# Mutating a minibinder against Rothia RecO

The target is the DNA repair protein RecO from Rothia.

Target sequence: MSSSALSTKSHKDIAIVLRTQPLGEADRIIILLTRERGIVHAVAKGIRRSSSKFGARLEPFMLIDVSLVAGKNLETVSQVQTRRAYTSSIMGDYSAYLTGLALVEITEQLSVYDAETYTESFNLLAGALSAIARNVHQPIDVLNSFISRMMRLSGWDIQVYQCSVCGRQEDINYFSASSSGICTSCASMVGEKLLAFSDDVKSYIDDVSSGRWEQVDSQIQQSIKLRSLELLTRYLQWHVEKPIRSIEVALKDFHAS

Starting binder sequence: MNEELFKELKEFLKDNDLVVDDVIDWLEEKIGKEKAKKIYKSLSYKPKELSDEILEAFKEKIK

All structures and binding effects described here are predicted by computation, not measured at the bench.

Round 1. D21S/I24L decreases predicted affinity, and the starting design stays. In the binder's second helix, Asp21 forms a salt bridge with target Arg134 and hydrogen bonds with target Tyr86 and Ser130, while Ile24 rests against that same arginine. The variant cannot be placed reliably on the target. Losing the aspartate's charge is a plausible cause, but the leucine may also contribute.

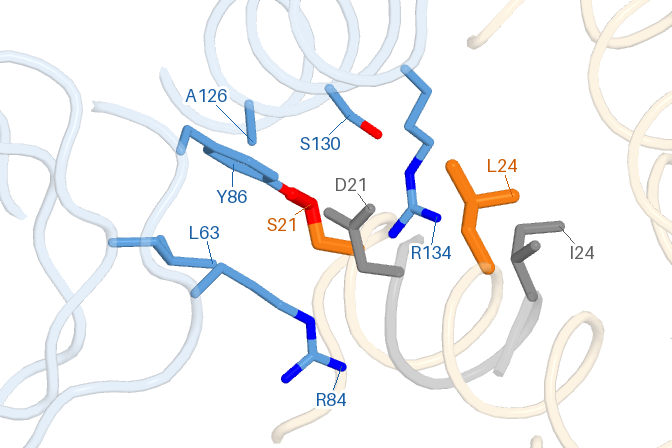
D21S/I24L near target Arg84, Tyr86, Ser130 and Arg134, with old side chains in gray, new ones in orange and target residues in blue. Each close-up shows one of several predicted models, with close polar atoms joined by dashes; the text goes by what most predictions agree on, which may be fewer bonds.

Round 2. N16D leaves predicted binding about the same and is not kept. Binder Asn16, in a loop, hydrogen bonds through its backbone to target Arg35. Aspartate could in principle pair with the arginine, but it only grazes it. Binder Tyr40 also loses some contacts, with no evident cost.

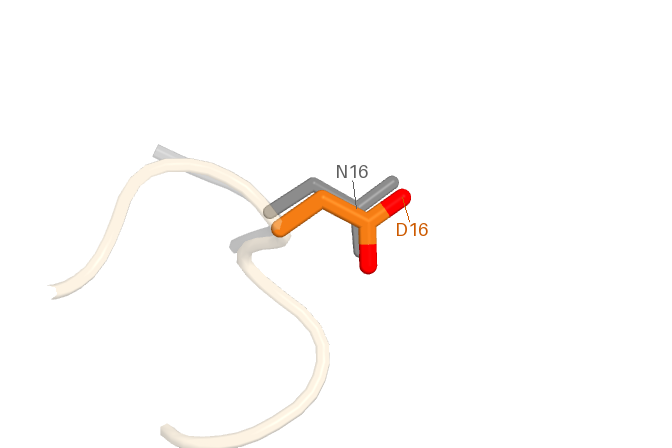
N16D, with no target residue close enough to draw.

Round 3. D22N/I24L/K41E is a poorer predicted binder and is dropped. The mutations remove binder Asp22's salt bridges to target Arg83 and Arg84, reshape the side chain lying on target Arg134, and reverse the charge of Lys41, which meets target Val136 from the third helix. No dependable binding geometry emerges. This variant shares both I24L and the loss of an acid with round 1, so the two explanations cannot be separated.

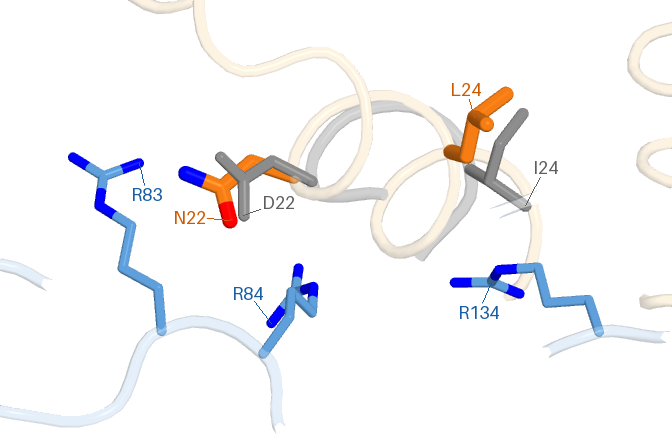
D22N/I24L laid onto the earlier design's pose, with target Arg83, Arg84 and Arg134.

Round 4. Y45W increases predicted affinity and is carried forward. In the loop after the binder's third helix, Tyr45 touches target Gly127 and makes a backbone hydrogen bond to target Arg149. Tryptophan spreads across target Leu124, Gly127, Ala128, Ala131, Val142, Arg149 and Trp213. The small glycine and alanines leave room in this mostly nonpolar pocket, and the larger ring probably fills it better.

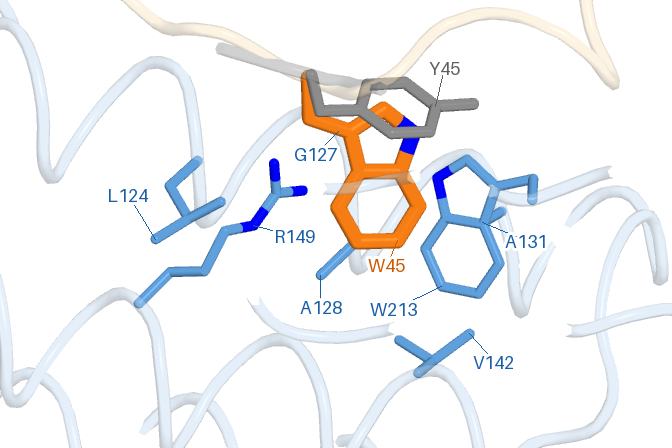
Y45W among target Leu124, Gly127, Ala128, Ala131, Val142, Arg149 and Trp213.

Round 5. Y40H is computed to be favorable and joins Trp45 in the best design so far. On the third helix, histidine keeps the tyrosine's hydrogen bond to target Ser130 and its packing against Ser130, Arg134 and Val136. The bond to the target's Ala131 backbone goes, as does binder Asp22's salt bridge to target Arg84. A compact polar ring may suit this spot, but the contacts do not explain the gain.

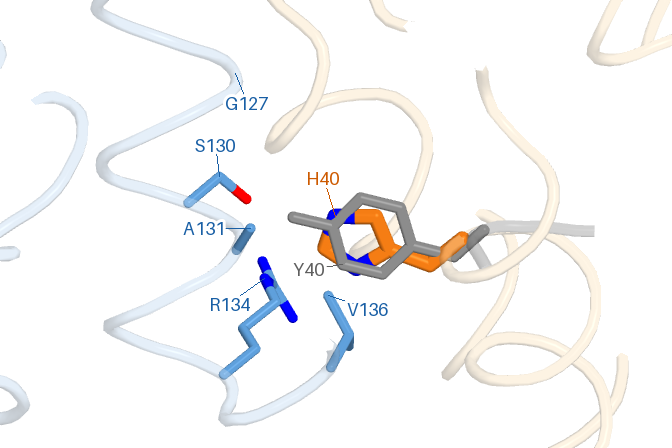
Y40H beside target Ser130, Ala131, Arg134 and Val136.

Round 6. With V20I/E49G, predicted binding is improved, and both mutations are kept. Binder residue 20, in the second helix, only brushes target Ala126 and Ser130 before and after. Loop residue 49 has no lasting contact in either form. Binder Val19 now reaches target Ile14, so the pair may subtly change how the binder settles, though neither mutation can be credited alone.

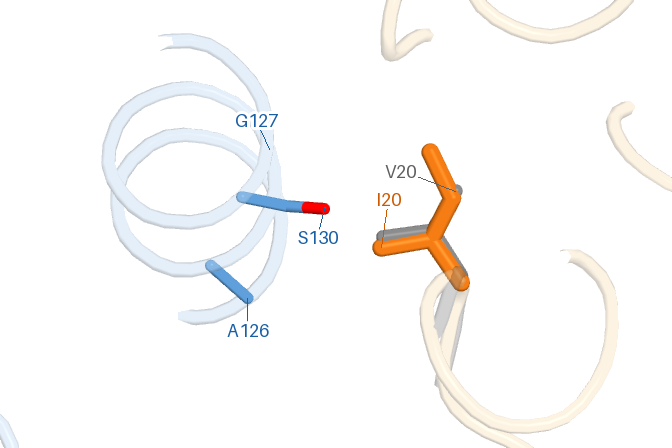
V20I near target Ala126, Gly127 and Ser130.

Round 7. S44N leaves predicted affinity essentially unchanged and is not adopted. In this binder loop, asparagine does what serine does: its backbone hydrogen bonds to target Arg149, and it lies against target Gly211. The amide finds no new partner, and binder Trp45 stops packing against Arg149.

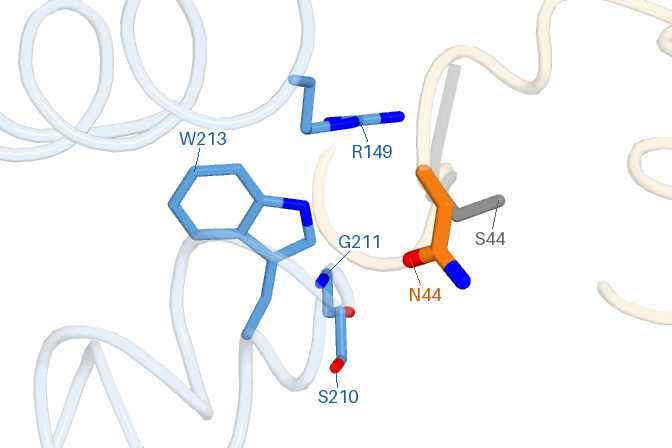
S44N near target Arg149, Ser210, Gly211 and Trp213.

Round 8. H40W/W45Q sharply reduces predicted binding and is discarded. Binder Gln45 makes a backbone hydrogen bond to target Arg149 but gives up the tryptophan's packing throughout the pocket. Trp40 retains target Val136 while losing Ser130 and Arg134, and binder Lys37 loses its hold on target Asn135 and Val136. Given round 4, the vacated pocket is a likely cause, although a poor fit at position 40 could add to it.

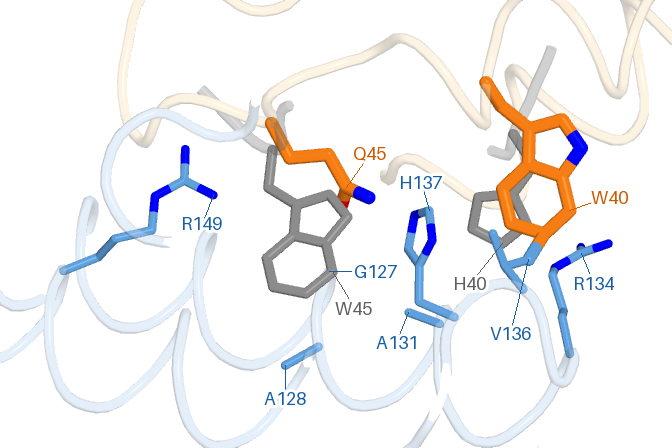
H40W/W45Q near target Gly127, Ala128, Ala131, Arg134, Val136 and Arg149.

Round 9. E28K is expected to hurt binding greatly and is not kept. Binder Glu28, on the second helix, forms a salt bridge with target Arg134. Lysine puts a positive charge beside that arginine, and the variant's position on the target becomes uncertain. This isolated mutation suggests that charge matching at Arg134 matters, whether through the lost attraction, the new repulsion or both.

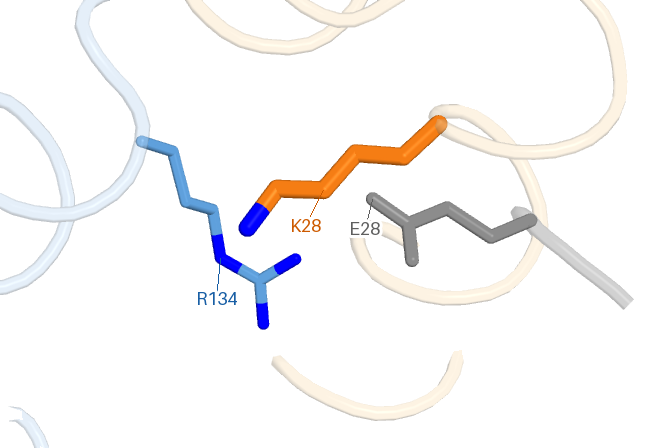
E28K laid onto the earlier design's pose, with target Arg134.

Round 10. K38E makes no real difference to predicted binding and is set aside. Neither lysine nor glutamate at this position in the binder's third helix holds a steady contact with the target. That probably explains why a charge reversal is tolerated here, unlike at position 28.

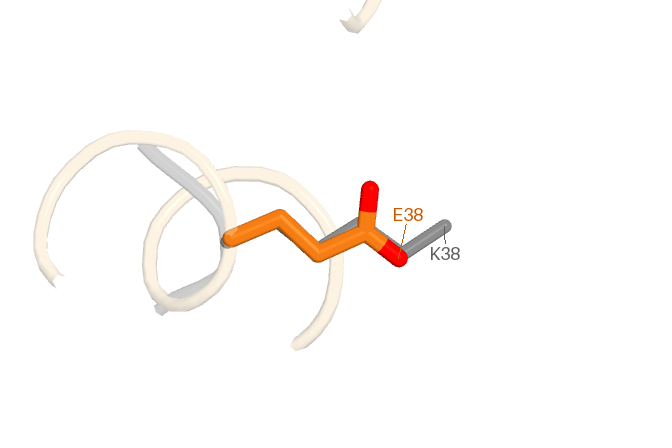
K38E, with no target residue near enough to show.

Round 11. I20V/H40F gives a much poorer predicted binder, so Ile20 and His40 stay. Val20 makes only a glancing contact with target Ser130. Phe40 covers the same target residues as histidine and adds Ala131, but elsewhere the binder's Val19, Lys37 and Trp45 lose contacts with the target's Ile14, Asn135 and Arg149, respectively. The nonpolar ring may suit this partly polar site less well, but undoing V20I could also be responsible.

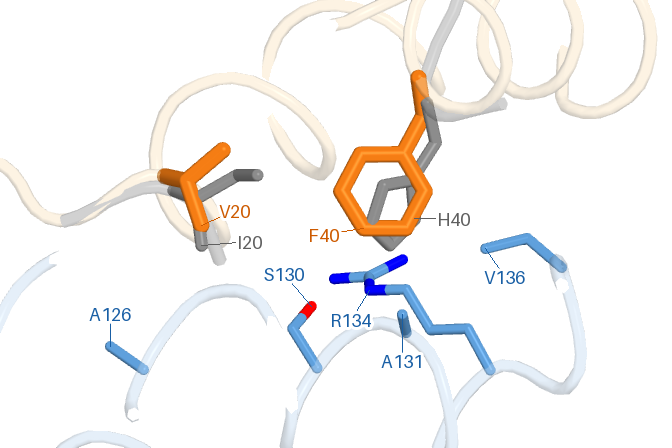
I20V/H40F with target Ala126, Ser130, Ala131, Arg134 and Val136.

Round 12. S51A is computed to be roughly neutral and is not carried forward. This residue in the binder's fourth helix has no persistent target contact with or without its hydroxyl. Binder Val19 slips off target Ile14 at no apparent cost, which cautions against crediting that contact for the gain in round 6.

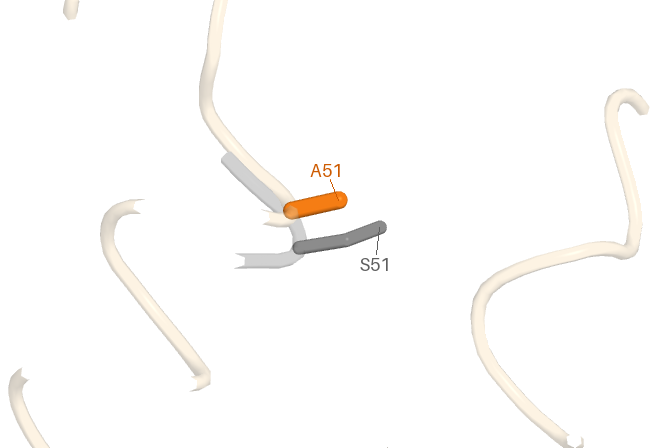
S51A, with no target residue within drawing range.

Round 13. Predicted affinity decreases steeply with K41I/S44D, and the pair is dropped. Binder Lys41 lightly touches target Val136, His137, Trp213 and Asp217, whereas isoleucine packs against His137 and Trp213. Asp44 keeps the backbone bond to target Arg149 but leaves Gly211. The binder shifts on the target, and its Asp22 loses the salt bridge to target Arg83. Removing a positive charge and adding a negative one near the target's Asp217 may be unfavorable, though the separate effects are unknown.

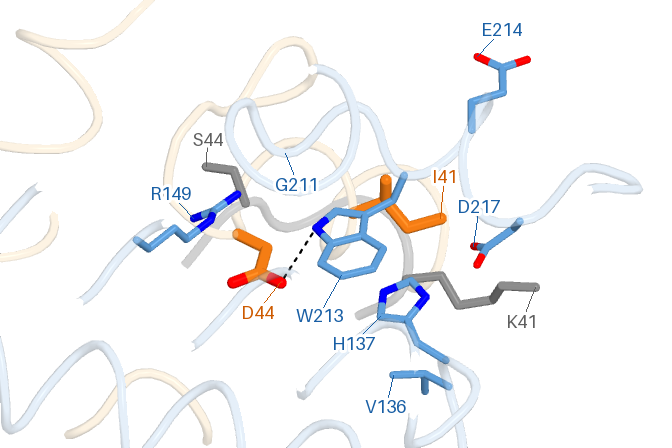
K41I/S44D near target His137, Arg149, Gly211, Trp213, Glu214 and Asp217.

Round 14. K38E/S44N/K46N is a better predicted binder and becomes the best design so far. Binder Asn44 now adds hydrogen bonds to target Arg149 and to the backbone of target Ser210 and Gly211. Its loop neighbor Asn46 only skims target Asn123 and Arg149, and Glu38 still has no steady partner. K38E and S44N were each neutral alone, which points to K46N or to the combination. Removing a lysine near Arg149 may ease repulsion and let the amide of Asn44 settle in.

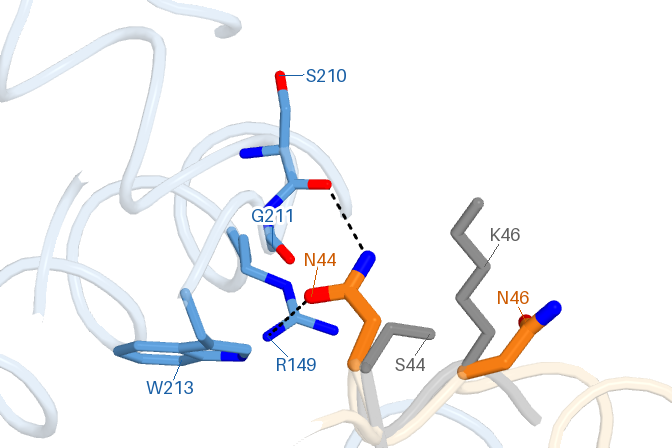
S44N/K46N beside target Arg149, Ser210, Gly211 and Trp213.

Round 15. S42L/I54F is computed to be unfavorable and is not retained. Binder Ser42, in the third helix, grazes target Trp213, but neither Leu42 nor Phe54, in the fourth helix, keeps contact with the target. Binder Lys41 gains a salt bridge to target Asp217, while Lys41 and Leu43 lose their backbone hydrogen bonds to target His137 and Trp213, and binder His40 leaves target Arg134. The bulkier side chains may disturb the binder's own packing and alter how this segment is presented.

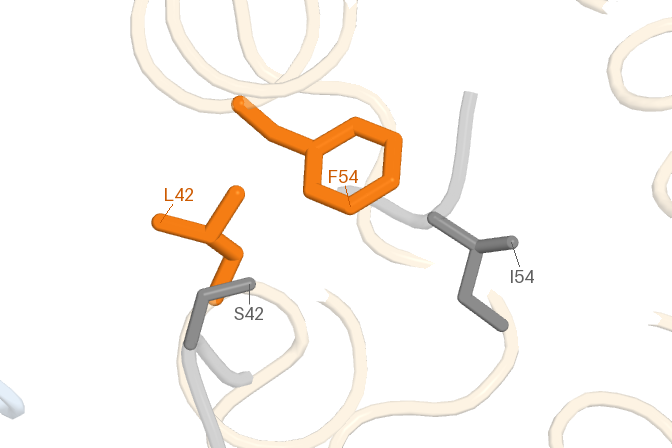
S42L/I54F, with no target residue close enough to appear.

Round 16. Predicted binding is about unchanged by L5I, and leucine stays. Position 5, in the binder's first helix, has no stable target contact with either side chain. Binder Lys61 regains a salt bridge to target Glu214 without clear benefit.

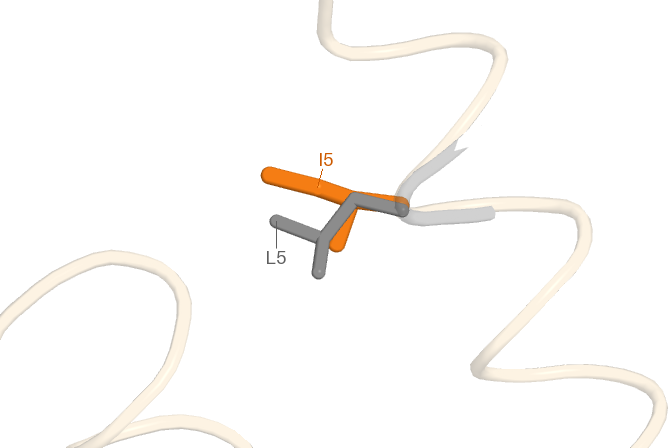
L5I, with no target residue nearby to draw.

The best design overall comes from round 14 and carries V20I/K38E/Y40H/S44N/Y45W/K46N/E49G. It is a far better predicted binder than the start, and its interface is modelled with confidence.

Final binder sequence: MNEELFKELKEFLKDNDLVIDDVIDWLEEKIGKEKAKEIHKSLNWNPKGLSDEILEAFKEKIK

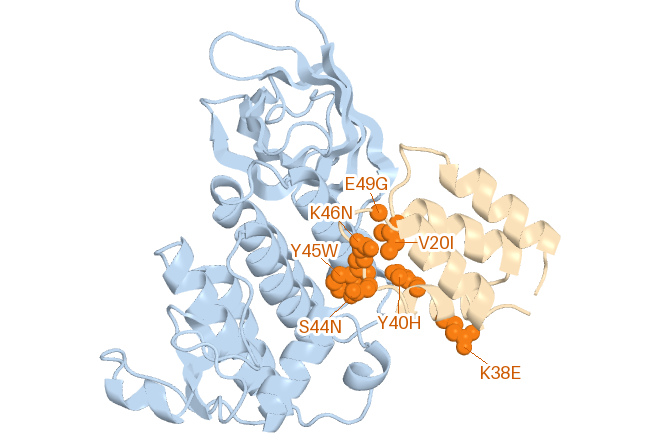
The whole final complex, with the target in pale blue, the binder in pale orange and side chains that differ from the start as orange spheres.

The predictions favor a binder that offers this target an acidic face and a large aromatic anchor. Binder Asp17, Asp21, Asp22, Asp25 and Glu28 meet the target's Arg35, Arg83, Arg84 and Arg134, with Glu28 the most directly tested. Tryptophan at binder position 45 is preferred for the nonpolar pocket around target Gly127, Ala128, Ala131, Val142 and Trp213. Histidine is the favored ring at position 40, against target Ser130, Arg134 and Val136. A neutral amide at 44, in combination with Asn46 and Glu38, suits target Arg149 and the backbone of Ser210 and Gly211.

The clearest thing to avoid is a positive charge at binder position 28. With less certainty, since these mutations came in groups, the predictions also disfavor removing the acids at 21 or 22, leucine at 24, glutamine at 45, phenylalanine or tryptophan at 40, isoleucine at 41 with aspartate at 44, and added bulk at 42 and 54. Single mutations at 5, 38 and 51, which lack steady target contacts, are expected to change little.